# An antibody Fv against a bacterial DUF2922 protein

An arginine sits at the end of a helix in our target, a bacterial DUF2922 domain-containing protein. Its side chain offers a binder both a positive tip and a long, greasy stem. Our binder is an antibody Fv, made of heavy and light variable domains. Every structure and outcome here is computed from modelled interfaces, not measured.

Target sequence: MAETLQMVFTTTQGRNTTLSVTDPDSEITALDVEAVMDSVITRNVFETTGGDIVSKVRSQIVSRDVDVLAEY

Starting binder: VH: EVKLQESGPGLVAPSQSLSITCTVSGFSLTSKNVNWVRQPPGKGLEWLGMILRDGDTDYNSALKSRLSISKDNSKSQVFLKMNSLQTDDTARYYCARDVIITEEYPTFYWGQGTSVTVSS VL: DIELTQSPASLAVSLGQRATISCRASKSLGGNILIFLFWYQQKPGQPPKLLIYLASKRASGVPDRFWGSGSGTDFTLNIHPVEEEDAATYYCQHEFGFPTTFGAGTKLEIK

Predicted structure:
């Protein structure tokens, strides 16, 4: 099952932007993610179409399951 | 076009203070951080400190008591001051913008550096 | 403070062979989330140039013979095949938290 870590931020133009990491380490914690998000903001290392990243909104793990009902 | 250029005194006597100005263009000091890095002749790079877009500063722990970084956003200038210079402070001093990652490629910008010699 | 330990301090490599440069961090540089590790190349009389960002991604114009790898606290820069123009000093740097630090550098010579 593939998982994606999503780190969601606001930008200077008010739009949200998301930094995604595929198949994150199963042992990461919310504190680990917050430390990374804080560094992203403090270092201002990403340039987005919405401008600079300015604050954290949320972090989340998204996973996808497919139950095939039928093949024809 | 992004550019950073250092301007400093060249020669400084021991125990005196160093003042270096970094003049930037092509970006706003209210949106990007600026670092100071030095390199003694024949030696490695040493991060000195930085000033953040919001004006907060952070310094190399070993040098913190002798360093002060400030800026003037309206003049696009960042200032480095270092007190109590000794001969081992002889180095090339650089200002540099943090690496910025866009969708395709990073951008990075360093000045050419200014040479400072501490000698009687 | 996070320390970066580079090894070796210098190495001499024949043209066409592989150079491997190590950088070890005293603490994680963002876990396996985003790895705030960078590699720079510096030739005499020039400021450093960025080669690798986020541990493994090549900067613009950097040839495929350079690649970075690593996880946790152990990172490498590889150069294969080594060419004459690769004679330079290489630094790792982190930008995770404060203060930022550089490794001590690795001088690559072509023998």

Binder residues carry H: for the heavy chain or L: for the light chain, and target residues have no prefix. Numbering runs sequentially along each chain, with no antibody scheme.

The arginine is R43, and it begins with salt bridges to H:D98 and L:E95. The light chain covers the helix leading up to it, around V36 and S39, while the heavy chain follows the loop beyond, including N44, V45, F46, E47 and D52. Each mutant is built on and compared with the template, meaning the best design so far.

## The helix and its arginine

Q: Does L:G31F reduce the binder's predicted affinity for the target?

A: No, it is predicted to raise it. The glycine in CDR-L1 has no lasting contact, whereas phenylalanine rests against D32 on the helix. The added buried surface probably outweighs the hydrogen bond that H:N33 loses to the R43 backbone. This mutant becomes the template.

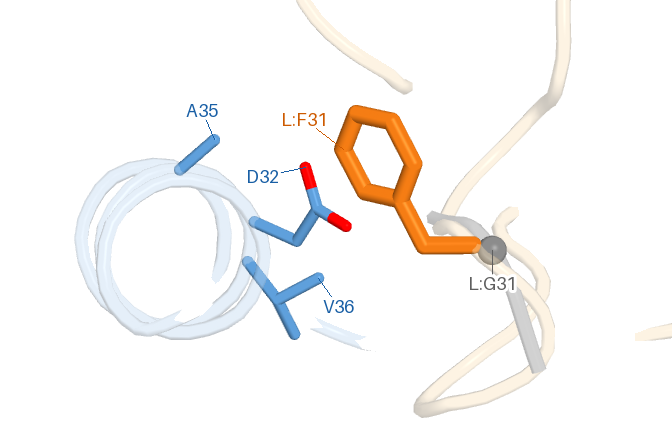
L:G31F beside D32, A35 and V36, with the old side chain gray, the new one orange and target residues blue. Only one of the repeated predictions is pictured each time, with dashes for its possible hydrogen bonds; the description keeps to bonds found in a majority of the models.

Q: Would L:E95F be expected to hurt how the binder sticks?

A: No, the prediction shows no real effect. This CDR-L3 glutamate lies against R43 and forms a salt bridge with it. Phenylalanine keeps only the packing, while L:F98 also settles against R43 and H:N33 regains its backbone bond. The charge appears dispensable, and the template stays.

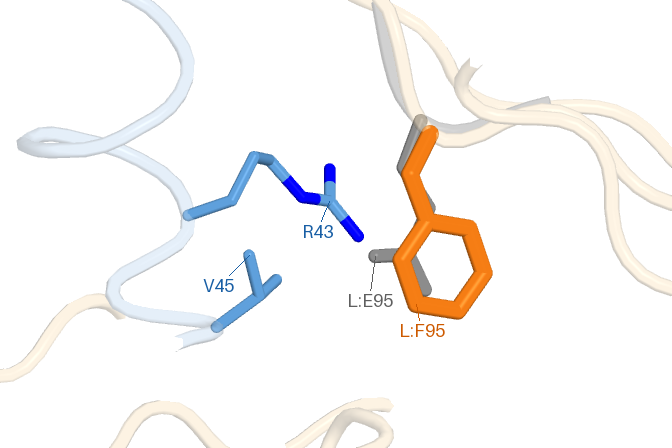
L:E95F with R43 and V45.

Q: Would H:N33W disrupt binding in the model?

A: Yes, predicted binding suffers. The CDR-H1 asparagine hydrogen-bonds to the T42 backbone. Tryptophan bonds to the R43 backbone instead and spreads over T42, R43 and N44. However, H:L52 loses T42, and H:R53 loses N44 and the I41 backbone. The bulky ring seems to displace its neighbors, and it is not kept.

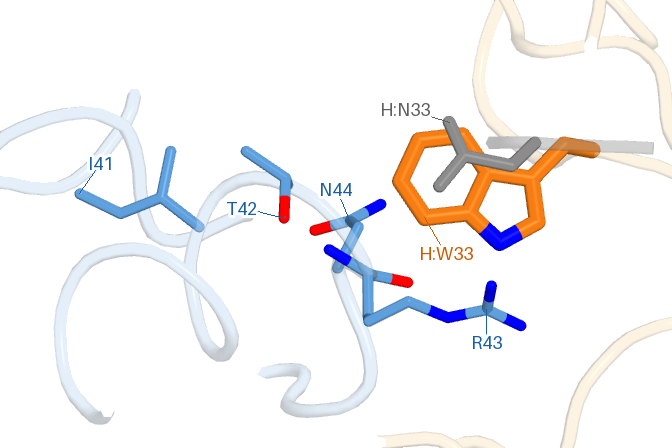
H:N33W with I41, T42, R43 and N44.

## Where the helix meets the loop

Q: Is the H:I101V mutant predicted to bind more tightly or more loosely than the template?

A: Neither; it should bind about as well. This CDR-H3 isoleucine touches F46 and makes backbone-to-backbone hydrogen bonds with V45 and E47. Valine preserves all of that and also touches V45, so a slightly smaller branched side chain seems sufficient. The template keeps isoleucine.

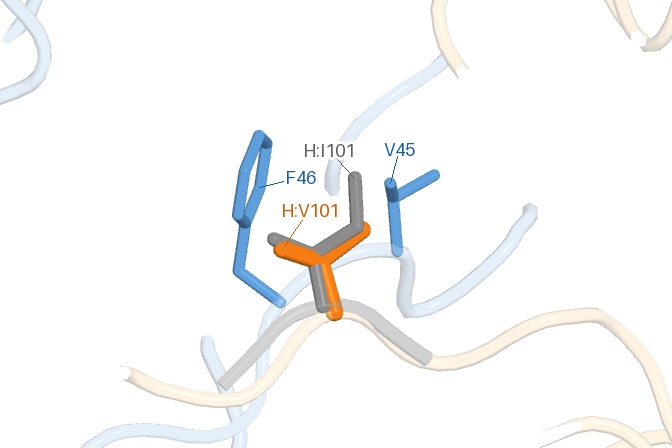
H:I101V with V45 and F46.

Q: Imagine the template with only L:E95Q changed. How would its predicted affinity compare?

A: It comes out roughly unchanged. Glutamine gives up the salt bridge but still lies against R43, just as phenylalanine does. Both results suggest that contact with the arginine matters more here than charge. Glutamate stays.

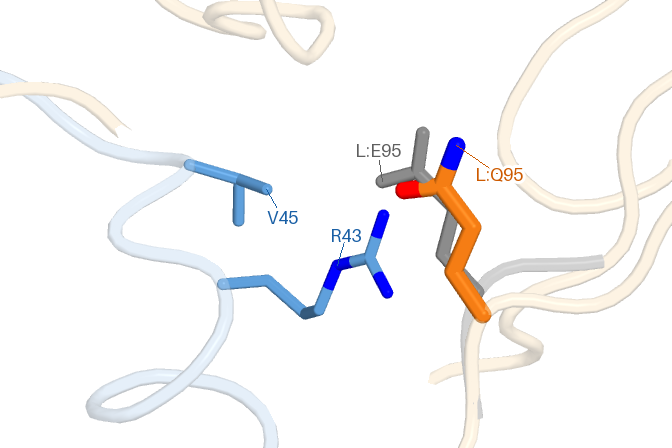
L:E95Q with R43 and V45.

Q: Does H:N35R compromise recognition of the target?

A: Yes, predicted recognition is weaker. The asparagine in CDR-H1 only grazes R43, and arginine brings a second positive charge close to it. Repulsion is the likely cost, despite added contacts to R43 from H:N33 and L:F98. The replacement is dropped.

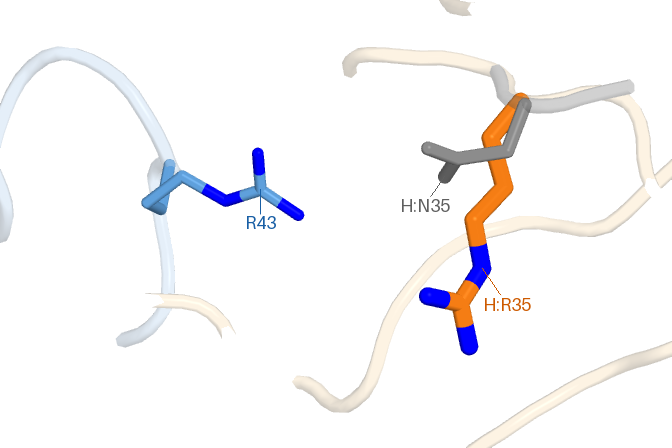
H:N35R with R43.

Q: Does H:I100P lower the computed affinity?

A: Yes, it is predicted to fall. This CDR-H3 isoleucine brushes N44, V45 and E47, while proline brushes only V45. Next door, H:I101 loses its backbone bond to E47. Proline's rigid ring may distort the backbone pairing, and a new salt bridge from H:K32 to E47 does not make up for it. The template stands.

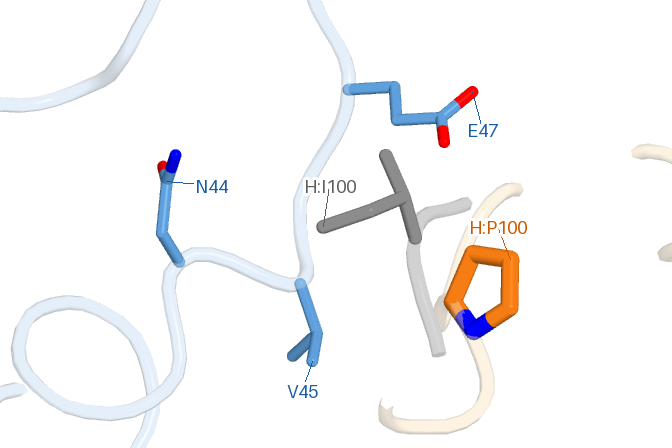
H:I100P with N44, V45 and E47.

## The hydrophobic face and the acidic loop

Q: Would L:L34E + L:F96Y hurt how the binder sticks?

A: Yes, the pair is predicted to hurt. L:L34 in CDR-L1 nestles against M7, V36 and F46, whereas glutamate leaves that patch and skims V21 and T22. In CDR-L3, L:F96 covers A35, V36 and S39, but tyrosine retains only V36. Both replacements add polarity at largely nonpolar surfaces, so either could be responsible. Neither is kept.

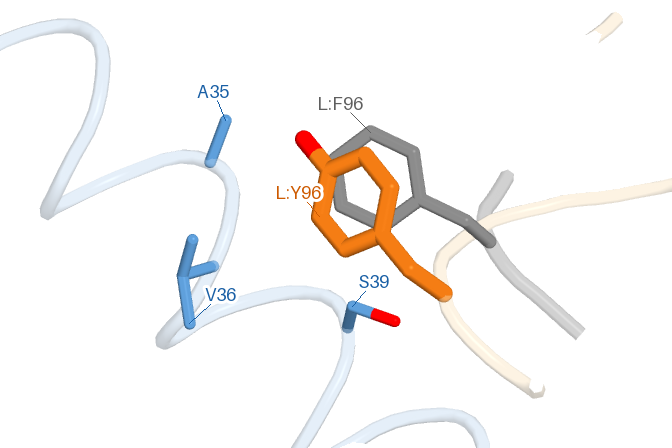
L:F96Y with A35, V36 and S39.

Q: Would H:I100R + L:I33S disrupt modelled binding?

A: No, predicted binding is enhanced. Where H:I100 makes only glancing contact, arginine forms salt bridges with E47 and D52 and hydrogen-bonds to N44, a good match for this acidic loop. L:I33S gives up a broad hydrophobic contact with L5, M7, I28, D32, V33 and V36, leaving serine faintly touching V21. Meanwhile, L:F31 moves from D32 onto L5 and M7, partly taking over the vacated patch. The contribution of each replacement cannot be separated, and both enter the template.

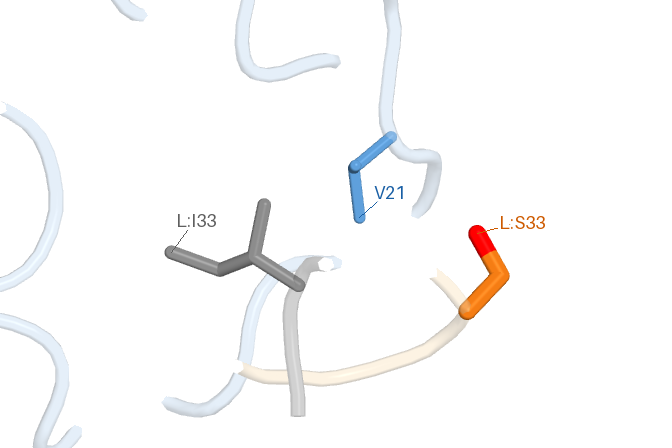
L:I33S near V21, with the old binder laid onto the new pose.

Q: Should H:K32Q + L:F36I bind more tightly or more loosely than the new template?

A: Far more loosely, according to the prediction. Glutamine loses the CDR-H1 lysine's salt bridge to D52 and just grazes N44. In CDR-L1, L:F36 now lies against V36, V45 and F46, and isoleucine holds none of them steadily. With a charge pair and an aromatic contact removed together, the blame cannot be assigned. Both replacements are discarded.

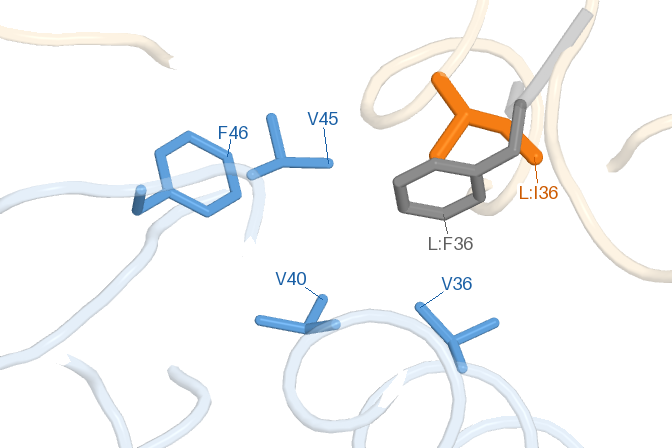
L:F36I with V36, V40, V45 and F46.

## The CDR3 loops against the target

Q: Imagine a mutant that differs from the template only by L:F96D. How would its affinity compare?

A: Predicted affinity is far lower. Phenylalanine covers A35, V36 and S39, but with aspartate the model finds no reliable bound arrangement, so there are no new contacts to read. A short, charged side chain is plausibly a poor fit for this mostly nonpolar helix face. Phenylalanine stays.

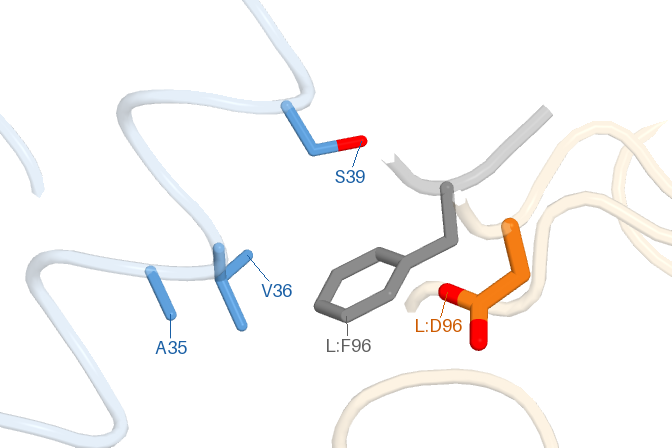
L:F96D with A35, V36 and S39.

Q: Does H:V99L compromise predicted recognition?

A: Yes, recognition is computed to be weaker. This CDR-H3 valine only skims V45, and leucine only skims N44 and V45. Elsewhere, L:F31 loses M7, L:F36 loses V45 and L:G97 loses its bond to R43, although L:L34 gains F46. The cost may be indirect, through the seating of the light chain. Leucine is not kept.

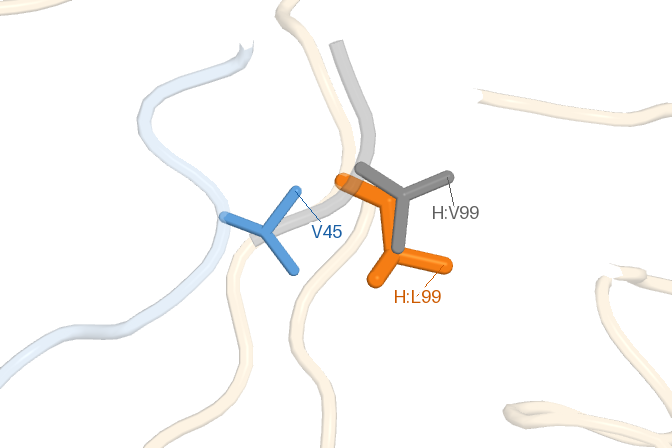
H:V99L with V45.

Q: Does L:S33M + L:F98S reduce the modelled affinity?

A: No, the prediction leaves it about as it is. Methionine turns serine's faint touch on V21 into proper packing. In CDR-L3, serine gives up the ring's contact with T42 and only brushes R43, while L:T100 moves against that arginine. A gain may offset a loss, or both changes may matter little. The template is unchanged.

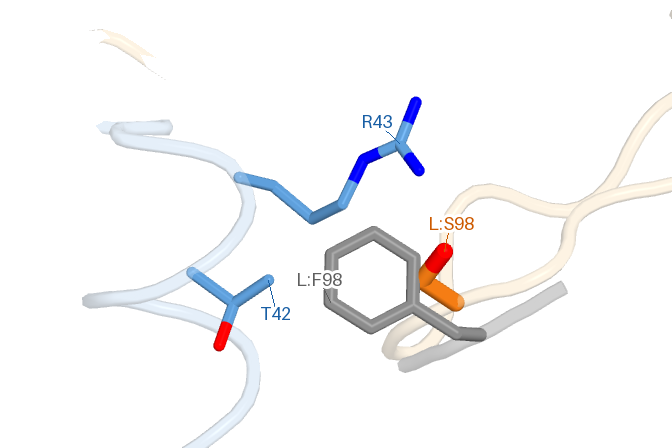
L:F98S with T42 and R43.

Q: Would H:V99I be expected to hurt how the binder sticks?

A: No, there is likely no real effect in the model. Like leucine, isoleucine skims N44 and V45, and L:L34 gains F46, but the other light-chain contacts survive. Isoleucine shares valine's branching next to the backbone, which may preserve the loop's shape. Valine stays.

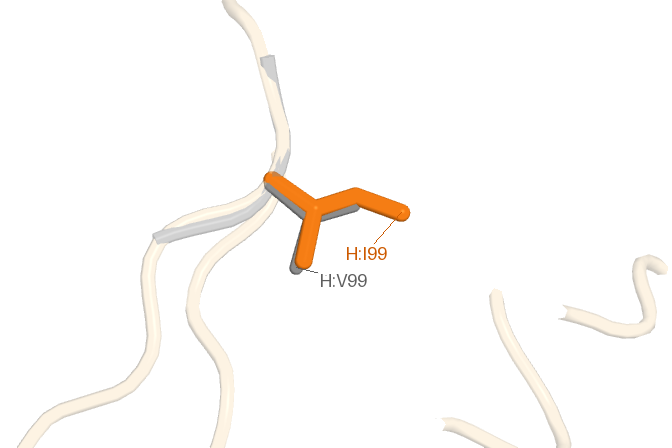
H:V99I, with no target residue close enough to be drawn.

Q: Would H:T102S + L:F96S disrupt binding?

A: Yes, predicted binding is badly disrupted. In CDR-H3, serine touches E47 just as threonine does. At L:96, serine abandons A35 and V36 and hardly reaches S39, and neighboring L:G97 loses its backbone bonds to S39 and R43. Given the aspartate result, losing the ring is the likelier cause, though this pair does not isolate it. Neither replacement is kept.

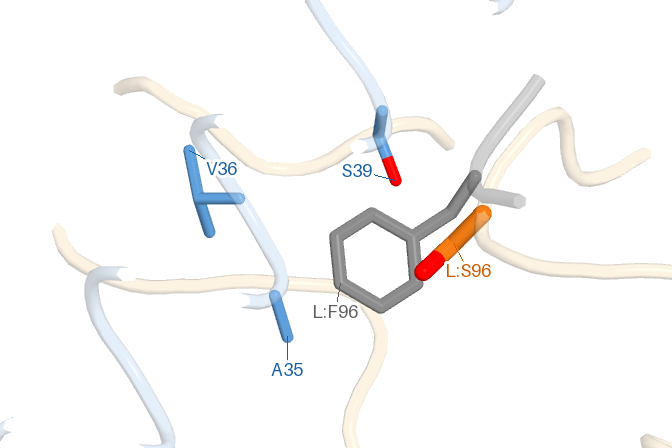
L:F96S with A35, V36 and S39.

Q: Is the H:I101S mutant computed to bind more tightly or more loosely than the template?

A: More loosely, the model predicts. Serine keeps the packing and backbone bond with V45, but loses isoleucine's contact with F46 and the backbone bond to E47. Since valine preserves both, a branched hydrophobic side chain probably helps hold the backbones together. Isoleucine remains.

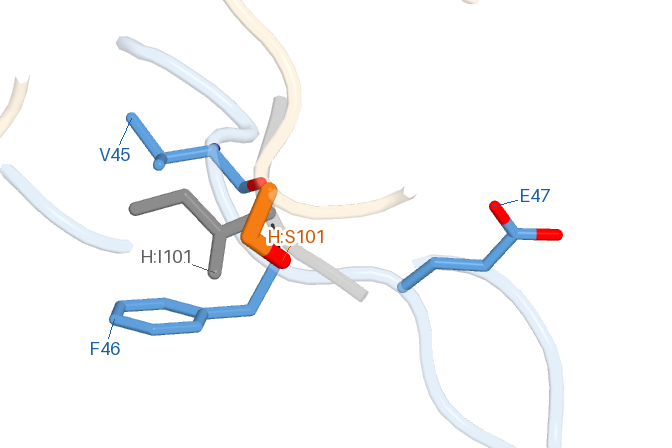
H:I101S with V45, F46 and E47.

Q: Imagine the template with only L:G97A changed. How would its predicted affinity compare?

A: It comes out higher. The CDR-L3 glycine bonds through its backbone to S39 and R43. Alanine keeps the R43 bond, L:F96 takes over the one to S39, and L:L34 gains V36 and F46. H:S31, H:N33 and H:M50 lose contacts, so the contacts alone do not clearly explain the gain; the methyl group may steady the loop. This mutant becomes the template.

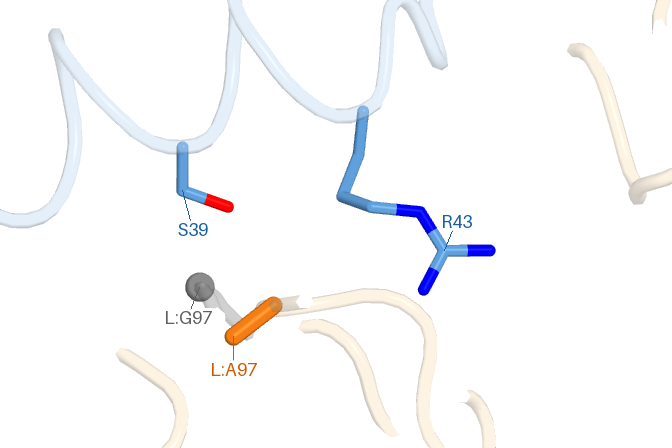
L:G97A with S39 and R43.

Q: Does L:A97Y compromise recognition in the model?

A: Yes, predicted recognition is severely compromised. Tyrosine loses alanine's backbone bond to R43 and only grazes that residue, while L:F36 loses F46. Some heavy-chain hydrogen bonds return without rescuing it. This position seems to have room for a methyl group but not a ring, and alanine stays.

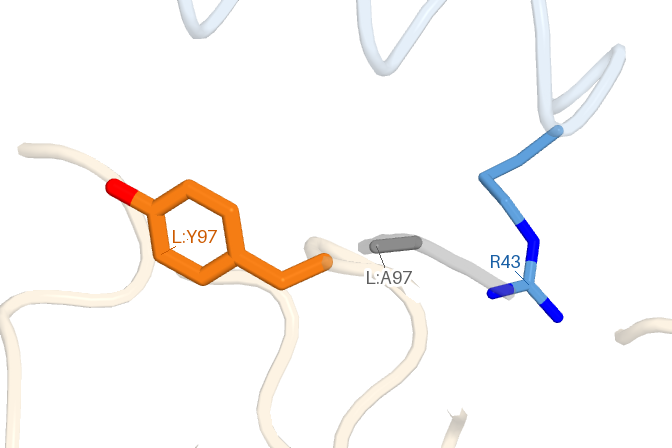
L:A97Y with R43.

## What this target wants from a binder

The best design is H:I100R + L:G31F + L:I33S + L:G97A. It is predicted to bind far better than the starting Fv, and its interface is modelled with confidence.

Final binder: VH: EVKLQESGPGLVAPSQSLSITCTVSGFSLTSKNVNWVRQPPGKGLEWLGMILRDGDTDYNSALKSRLSISKDNSKSQVFLKMNSLQTDDTARYYCARDVRITEEYPTFYWGQGTSVTVSS VL: DIELTQSPASLAVSLGQRATISCRASKSLGFNSLIFLFWYQQKPGQPPKLLIYLASKRASGVPDRFWGSGSGTDFTLNIHPVEEEDAATYYCQHEFAFPTTFGAGTKLEIK

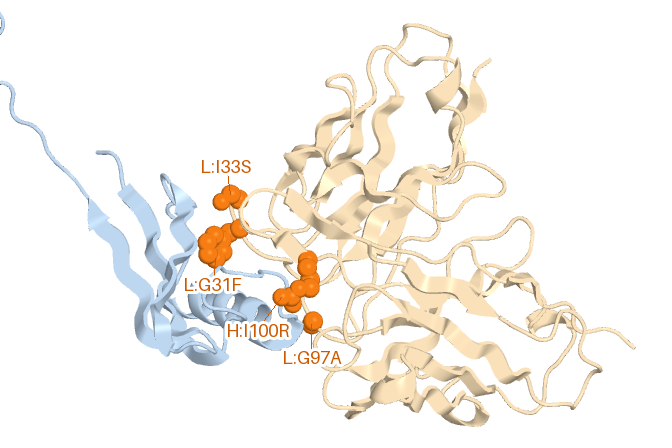
The final complex, with the target pale blue, the binder pale orange and side chains that differ from the start as orange spheres.

The predictions favor hydrophobic cover for the helix and the strands beside it. The clearest case is phenylalanine at L:96, over A35, V36 and S39, since every mutant that replaces it fares worse. L:F31 ends up against L5, I28, V33 and V36, while L:L34 and L:F36 meet F46 and its neighbors, although those two are tested only in double mutants.

Along the acidic loop, the models favor arginine at H:100, reaching E47 and D52, with the caveat that it arrives together with L:I33S. They also favor isoleucine or valine at both H:99 and H:101, the latter supporting the backbone pairing with V45 and E47. At R43, the favored design keeps the H:D98 salt bridge and a small residue at L:97, preferably alanine, whose backbone bonds to the arginine. L:95 can do without its charge.

The predictions argue against positive charge beside R43 at H:35, bulky rings at H:33 or L:97, proline at H:100, leucine at H:99, and small polar side chains at H:101 or L:96.